The surface this binder covers is a patch of helices and loops, where lysines and glutamates surround a tryptophan and a few leucines. It belongs to the histone family nucleoid-structuring protein H-NS from Pseudomonadota, and the sequence here may be just one domain of that protein. The binder is a 126-residue nanobody, numbered sequentially along its chain rather than by an antibody scheme.

Target: MADIVTLKAICEELKLDPREARERLRAAASDPKANPELANSRKPRTPWQWVKGSNAEKEAKKVLWEPKK

Starting nanobody: EVQLLESGGGLVQAGDSLRLSCAASGRTSSILATGWFRQAPGKEREFVAAIMWSEDITYYADSVKGRFTISRDNAKNTVYLQMNSLKPEDTAIYYCAAIGKKYGGHANDESAYAYWGQGTQVTVSS

Predicted structure:
Amino acid sequence: MADIVTLKAICEELKLDPREARERLRAAASDPKANPELANSRKPRTPWQWVKGSNAEKEAKKVLWEPKK
Amino acid sequence: EVQLLESGGGLVQAGDSLRLSCAASGRTSSILATGWFRQAPGKEREFVAAIMWSEDITYYADSVKGRFTISRDNAKNTVYLQMNSLKPEDTAIYYCAAIGKKYGGHANDESAYAYWGQGTQVTVSS
Repeated sequence: MADIVTLKAICEELKLDPREARERLRAAASDPKANPELANSRKPRTPWQWVKGSNAEKEAKKVLWEPKK
Repeated sequence: EVQLLESGGGLVQAGDSLRLSCAASGRTSSILATGWFRQAPGKEREFVAAIMWSEDITYYADSVKGRFTISRDNAKNTVYLQMNSLKPEDTAIYYCAAIGKKYGGHANDESAYAYWGQGTQVTVSS
């Protein structure tokens, strides 16, 4: 079985504010040229979650781990 | 509780390559990510590159993208910075630093790095 990684778990690991994290992910997913796997993984009325190790999860972590200017 | 030791610095000519190593010891299970910062004379310390300890998620400063590669060998608790196509403006003291799991933080946020090495000098002559 594939392991699932949630946004909540990533925020706990990286010590991020979940509300700010959701805002960052929405913005990144709206740019499918820059974030194609993240944009493709988004579904309405579904929690942010990904298969562990997937390209979508890696894109999400990369978006969240970079501080904004 | 975590100790970081840099090695591999030196004097090279422009265009040369160097590989820096950062060996971690102590409570290495508490490490979330490891990165490199550098400080040139008269300048503030700046972020160079970072890699997560358990995943291949990396960040690079724009000034080094395409020339520098960060990697790790967790069996040796060591992180490497491969520096290719070195330029005189790369001259600096290079510091290895680590983000701990307790506080976490973003890849290029210097304040998130709880553990620091003493630094290794890299000098690139023209």

Every structure and binding effect here comes from computation, not from measurement. Each design makes one substitution in the parent, the best design up to that point, and is compared with it.

## Design 1: Glu55Arg

Q: Will Glu55Arg, in CDR2, let the binder engage the target more strongly?

A: Yes, more strongly, the prediction says. The glutamate forms a salt bridge with target Lys61 but sits near the like charge of target Glu57. Arginine gives up that bridge, pairs with Glu57 and rests against target Lys58. Turning repulsion into attraction probably outweighs the losses, which include the contacts of binder Leu32 and Met52 with target Leu14. This becomes the parent.

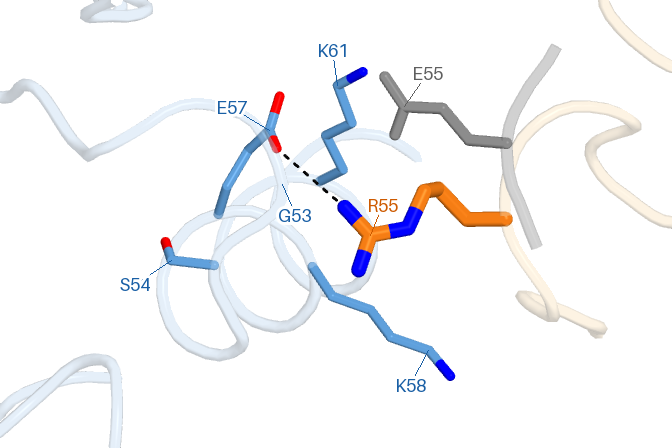
Glu55Arg near target Glu57, Lys58 and Lys61, with the old side chain gray, the new one orange and target residues blue. Each close-up shows one of several predicted models, with close polar atoms joined by dashes; a bond that most other predictions lack is treated as absent in the text.

## Design 2: Asn108Val

Q: If we make Asn108Val in CDR3, do we lose affinity?

A: Yes, predicted affinity falls sharply. The asparagine lies against target Pro67 and hydrogen-bonds to the backbone of target Lys68. With valine, no reliable binding arrangement emerges. A branched, nonpolar side chain may suit this spot poorly, and the parent keeps Asn108.

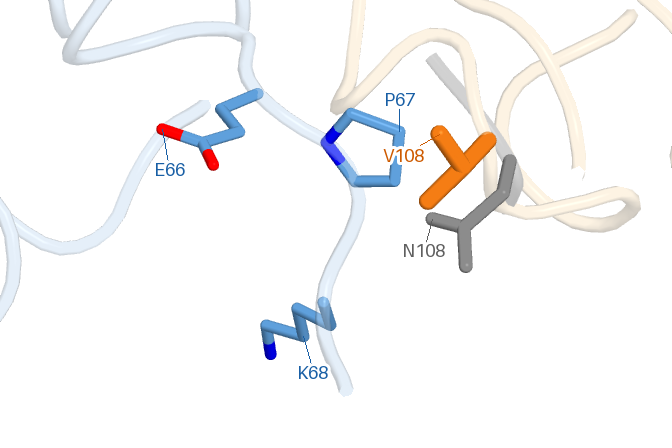
Asn108Val laid onto the parent's pose, with target Glu66, Pro67 and Lys68.

## Design 3: His106Leu

Q: Does His106Leu, also in CDR3, raise binding?

A: It doesn't; it lowers predicted binding. Histidine touches target Leu16 and Lys68 while hydrogen-bonding to the backbone at target Leu64 and Glu66. Leucine's side chain cannot form hydrogen bonds, which may be why this design's placement is uncertain. His106 stays.

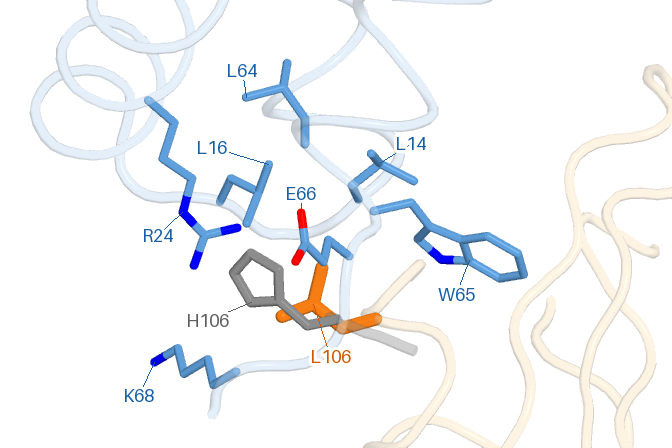
His106Leu among target Leu16, Leu64, Glu66 and Lys68.

## Design 4: Ile57Lys

Q: After Ile57Lys in CDR2, does the binder attach better than before?

A: No, it is predicted to attach far less well. The isoleucine nestles against target Lys58, Lys61 and Lys62, whose long hydrocarbon stems can offer a greasy surface. The lysine design has no dependable pose, plausibly because it loses that fit and adds positive charge to a positive cluster. Ile57 stays.

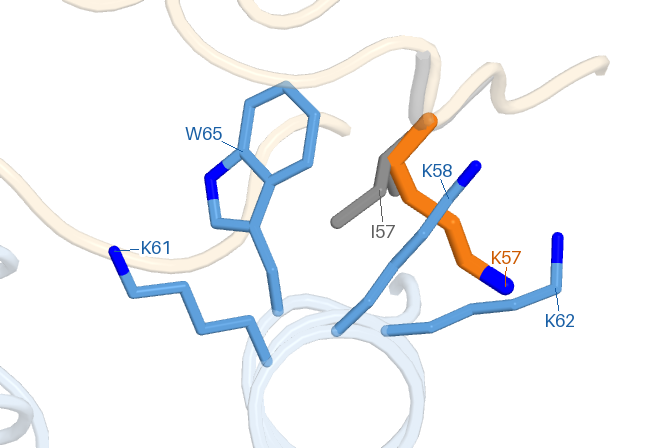
Ile57Lys laid onto the parent's pose, facing target Lys58, Lys61 and Lys62.

## Design 5: Met52Leu

Q: Will Met52Leu, in CDR2, give a stronger hold on the target?

A: Yes, the modelled hold is stronger. Methionine touches target Lys61 and Trp65. Leucine keeps only the tryptophan contact, while binder Ser54 gains a hydrogen bond to Lys61. The shorter, less flexible side chain may sit more neatly on the ring and leave room for that bond. This is the new parent.

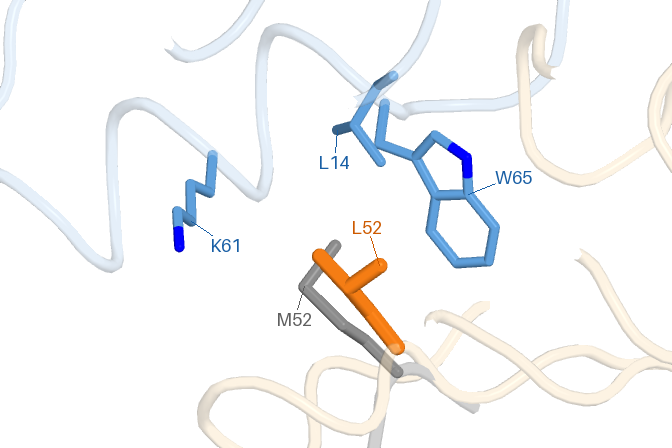
Met52Leu beside target Leu14, Lys61 and Trp65.

## Design 6: Ile51Phe

Q: If we make Ile51Phe next door, do we lose affinity?

A: Yes, computed affinity falls. Isoleucine and phenylalanine each only graze target Trp65, so the contacts don't explain the drop. The ring may fit the nanobody's own structure less well. The parent keeps Ile51.

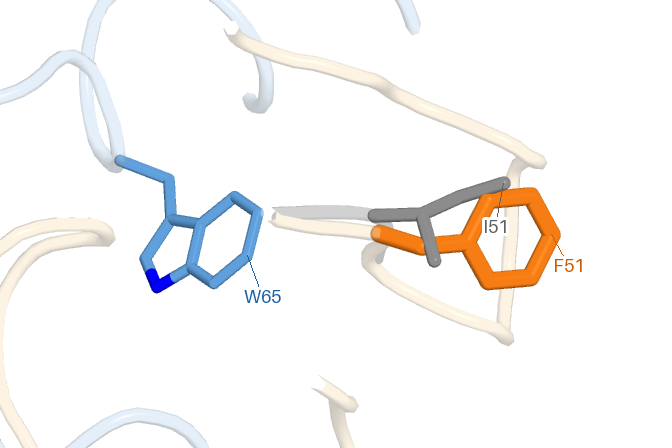
Ile51Phe with target Trp65.

## Design 7: Tyr59Ile

Q: Does Tyr59Ile, in CDR2, raise binding?

A: It does, in the prediction. Isoleucine keeps the tyrosine's contacts with target Lys62, Trp65, Glu66 and Pro67 but loses its hydrogen bond to the Lys62 backbone. Other contacts go too, including the bond from binder Ser54 to target Lys61. Those losses don't explain a gain, though a compact side chain may simply fit better. This becomes the parent.

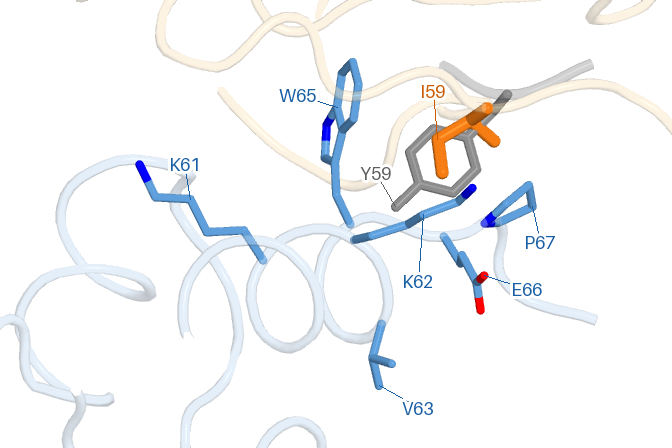
Tyr59Ile against target Lys62, Trp65, Glu66 and Pro67.

## Design 8: Asn108Asp

Q: After Asn108Asp, does the binder attach better than before?

A: No, it is expected to attach about as before. In this parent, asparagine just leans on target Pro67, and aspartate does the same. Given the earlier valine result, a small polar shape seems to matter more than charge. With nothing gained, Asn108 stays.

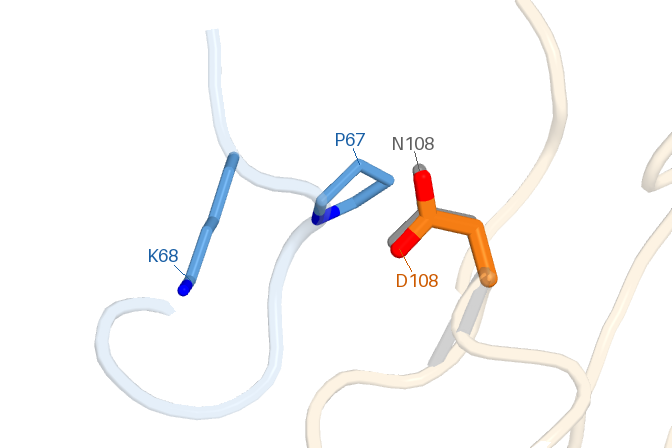
Asn108Asp beside target Pro67 and Lys68.

## Design 9: Gly100Pro

Q: Will Gly100Pro, in CDR3, let the binder engage more strongly?

A: No, less strongly, as modelled. Neither residue makes lasting contact with the target. Binder Leu32 and Leu52 pick up target Leu14, but binder Arg55 loses a hydrogen bond to the backbone of target Gly53. Proline restricts the backbone and may bend the loop unfavorably. Gly100 stays.

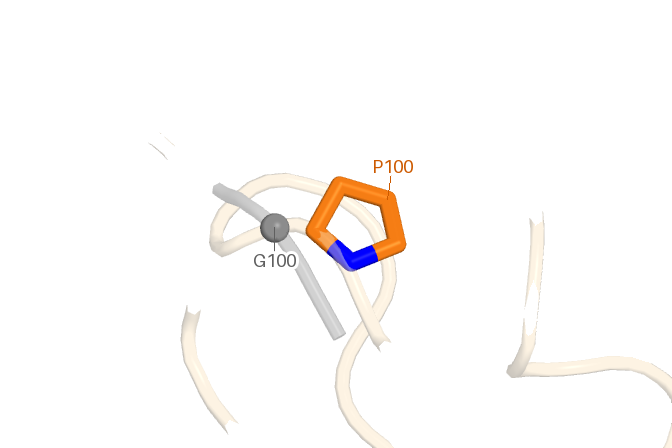
Gly100Pro, with no target residue close enough to draw.

## Design 10: Lys102Asn

Q: If we make Lys102Asn in CDR3, do we lose affinity?

A: Yes, predicted affinity falls. The lysine only brushes target Lys15, and asparagine has no consistent contact. Binder Ser54 regains its bond to target Lys61, so the contacts give little reason for the decline. The parent keeps Lys102.

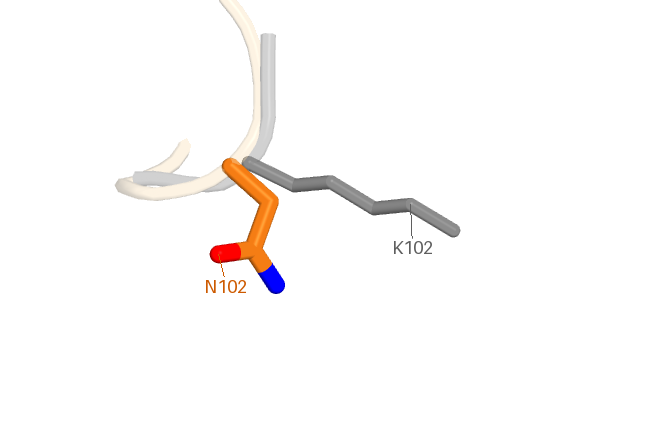
Lys102Asn, with no target residue within drawing range.

## Design 11: Ile59Phe

Q: Does Ile59Phe raise binding?

A: It doesn't; computed binding drops steeply. Phenylalanine touches the same target residues as isoleucine, but binder Ala50 loses target Trp65, and binder Gly105 loses its hydrogen bonds to target Leu14 and Trp65. New contacts from binder Ser54 and Ile99 do not compensate. Tyrosine also trails isoleucine, so a ring seems a poorer fit, although bulk alone doesn't explain this much disruption. Ile59 stays.

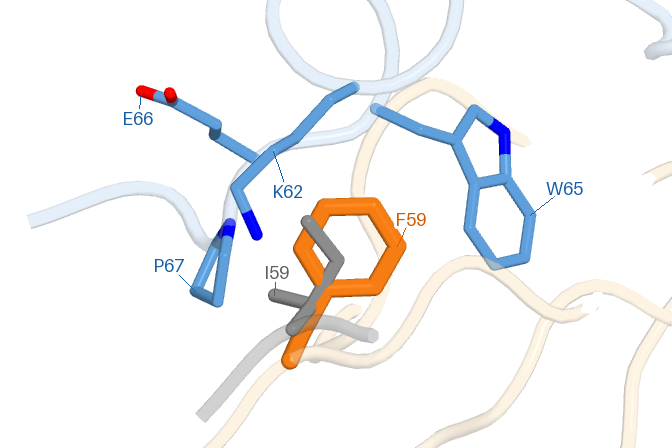
Ile59Phe against target Lys62, Trp65, Glu66 and Pro67.

## Design 12: Ile57Asp

Q: After Ile57Asp, does the binder attach better than before?

A: No, its predicted attachment is much poorer. Aspartate could in principle pair with target Lys58, Lys61 or Lys62, yet no trustworthy complex emerges. With either charge faring badly, isoleucine's nonpolar fit against these lysines is probably what counts. The parent is unchanged.

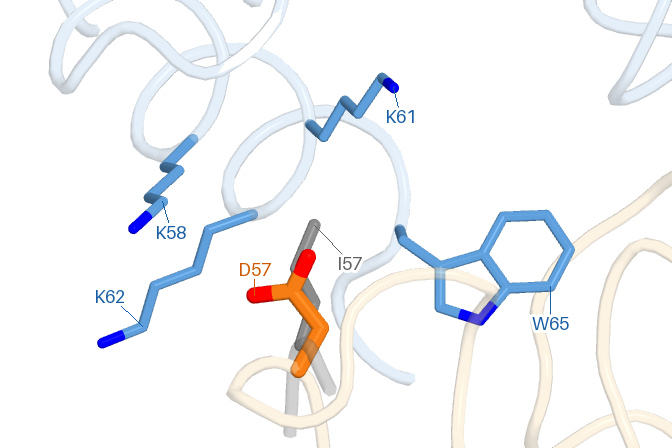
Ile57Asp facing target Lys58, Lys61 and Lys62.

## Design 13: Arg55Gly

Q: Will Arg55Gly let the binder engage more strongly?

A: No, far less strongly in the model. Glycine gives up the salt bridge to target Glu57, the hydrogen bond to target Gly53 and the contact with target Lys58. Gains elsewhere, at target Glu13 and Leu14, don't make up for it. Arginine evidently does more than remove the original repulsion, and it stays.

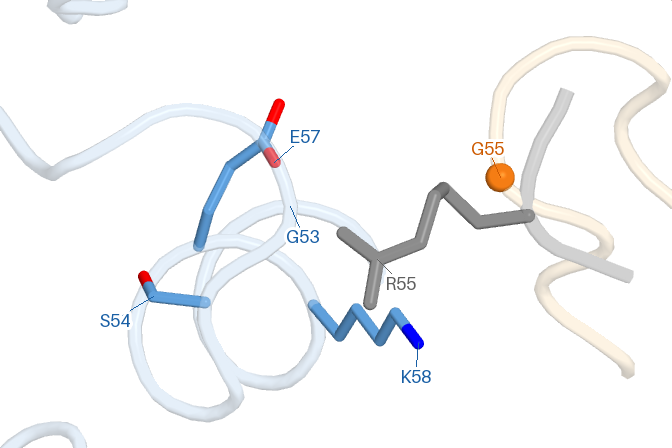
Arg55Gly near target Gly53, Glu57 and Lys58.

## Design 14: Lys102Tyr

Q: If we make Lys102Tyr, do we lose affinity?

A: Yes, affinity is expected to fall. Tyrosine skims target Lys15 just as lysine does, so the contacts don't account for the loss. Both replacements at this position remove a positive charge, which could matter at longer range or within the loop. Lys102 stays.

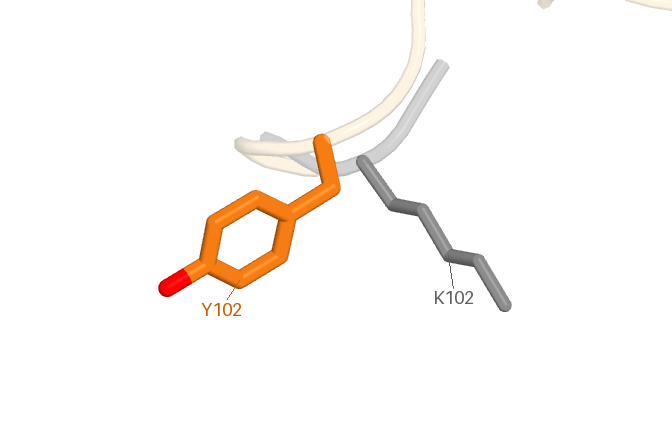
Lys102Tyr, with no target residue near enough to show.

## Design 15: Ile57Tyr

Q: Does Ile57Tyr raise binding?

A: It doesn't; it greatly lowers predicted binding. Isoleucine's fit against target Lys58, Lys61 and Lys62 gives way to a complex that cannot be placed with confidence. Tyrosine is uncharged, so size and shape probably matter here as well. Ile57 stays.

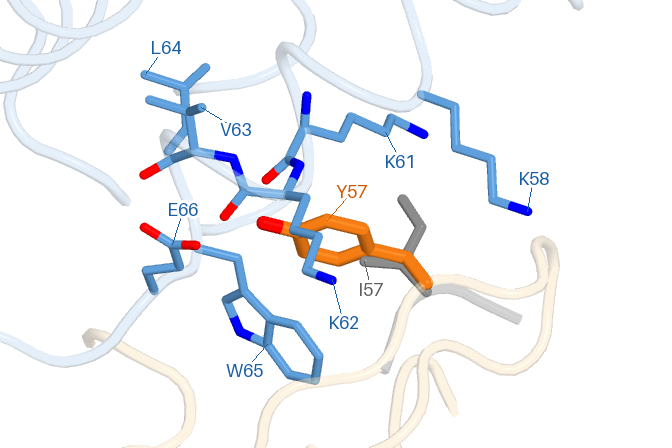
Ile57Tyr laid onto the parent's pose, with target Lys58, Lys61, Lys62 and Trp65.

## Design 16: Lys101Ile

Q: After Lys101Ile in CDR3, does the binder attach better than before?

A: No, it is modelled as attaching less well. Either side chain makes only glancing contact with target Lys15. The binder even adds contacts with target Glu13, Leu14 and Lys61, leaving the decline unexplained. The parent keeps Lys101.

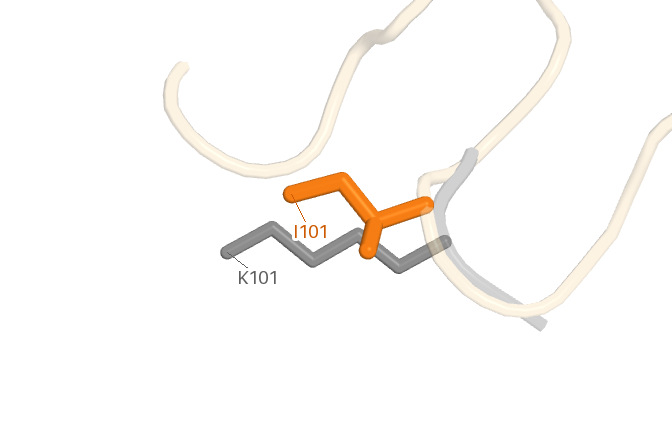
Lys101Ile, with no target residue close enough to draw.

## Design 17: Gly105Glu

Q: Will Gly105Glu, in CDR3, let the binder engage more strongly?

A: No, predicted engagement is much weaker. Glycine uses its backbone to hydrogen-bond with the backbone of target Leu14 and with target Trp65. The glutamate design finds no convincing pose. Such a close approach probably leaves little room for a side chain, particularly a charged one. Gly105 stays.

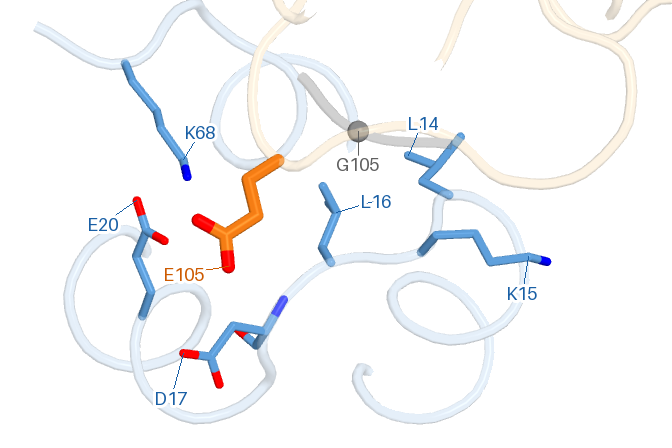
Gly105Glu laid onto the parent's pose, near target Leu14, Lys15 and Leu16.

## Design 18: Leu32Ser

Q: If we make Leu32Ser in CDR1, do we lose affinity?

A: Yes, computed affinity falls. Leucine just reaches target Glu13, and serine has no persistent contact. So faint a touch hardly explains the result, and leucine may also support the neighboring loops. Leu32 stays.

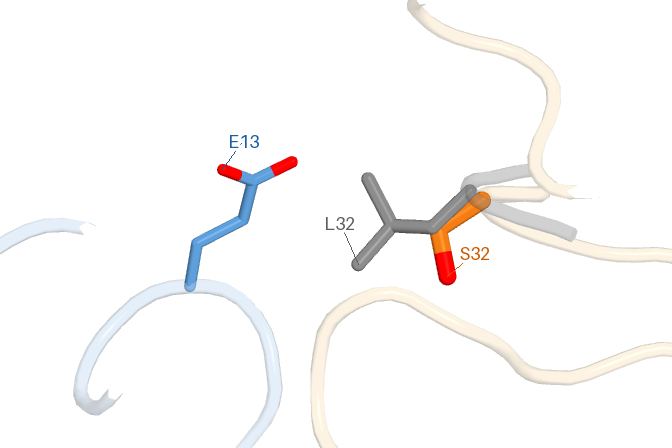
Leu32Ser with target Glu13.

## Design 19: His106Glu

Q: Does His106Glu raise binding?

A: It doesn't; predicted binding falls a long way. Glutamate forms a salt bridge with target Arg24 but lands near the like charge of target Glu20. It also loses histidine's contacts with target Leu16 and Lys68 and its bonds to the target backbone. Since leucine also does worse, histidine's combination of ring shape and hydrogen bonding seems to be what suits this site. His106 stays.

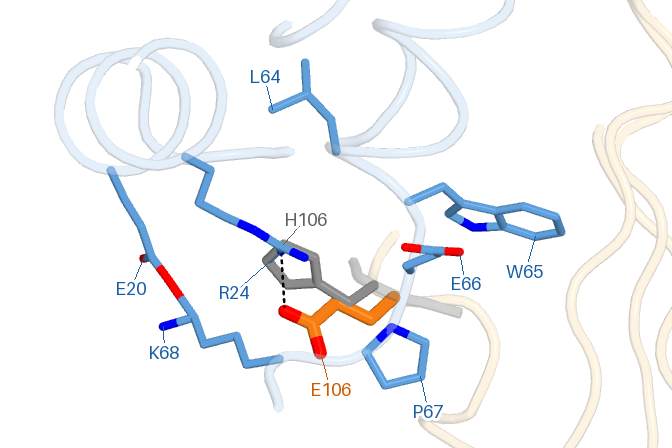
His106Glu among target Glu20, Arg24, Leu64, Glu66 and Lys68.

## What this target wants

The best design overall is design 7, which carries Glu55Arg, Met52Leu and Tyr59Ile. It is predicted to bind far better than the starting nanobody, though confidence in its modelled interface is moderate.

Best design: EVQLLESGGGLVQAGDSLRLSCAASGRTSSILATGWFRQAPGKEREFVAAILWSRDITIYADSVKGRFTISRDNAKNTVYLQMNSLKPEDTAIYYCAAIGKKYGGHANDESAYAYWGQGTQVTVSS

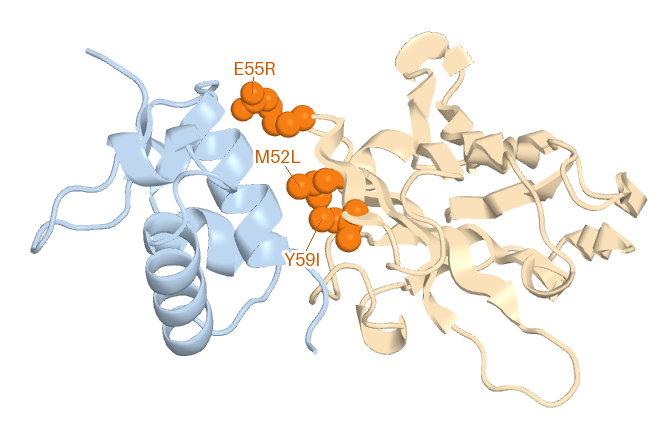
The whole final complex, with the target pale blue, the binder pale orange and the side chains that differ from the start as orange spheres.

The predictions favor covering target Trp65 with small or medium nonpolar side chains, supplied by binder Ala33, Ala50, Leu52, Ile59 and Ala107. They favor isoleucine at binder position 57, against the target's lysine cluster, and arginine at 55, reaching to target Glu57.

In CDR3, they favor keeping Gly105 and Ala107, whose backbones hydrogen-bond to the target, and His106, which packs and hydrogen-bonds at once. Binder position 108, beside target Pro67, accepts asparagine or aspartate.

The changes to avoid in the binder, by these predictions, are charge at 57, aromatic rings at 51, 57 or 59, glycine at 55, glutamate at 105, leucine or glutamate at 106, and valine at 108. Binder Leu32, Gly100, Lys101 and Lys102 hardly meet the target, yet every substitution tried there lowers predicted binding, so a residue with few contacts is not necessarily free to change.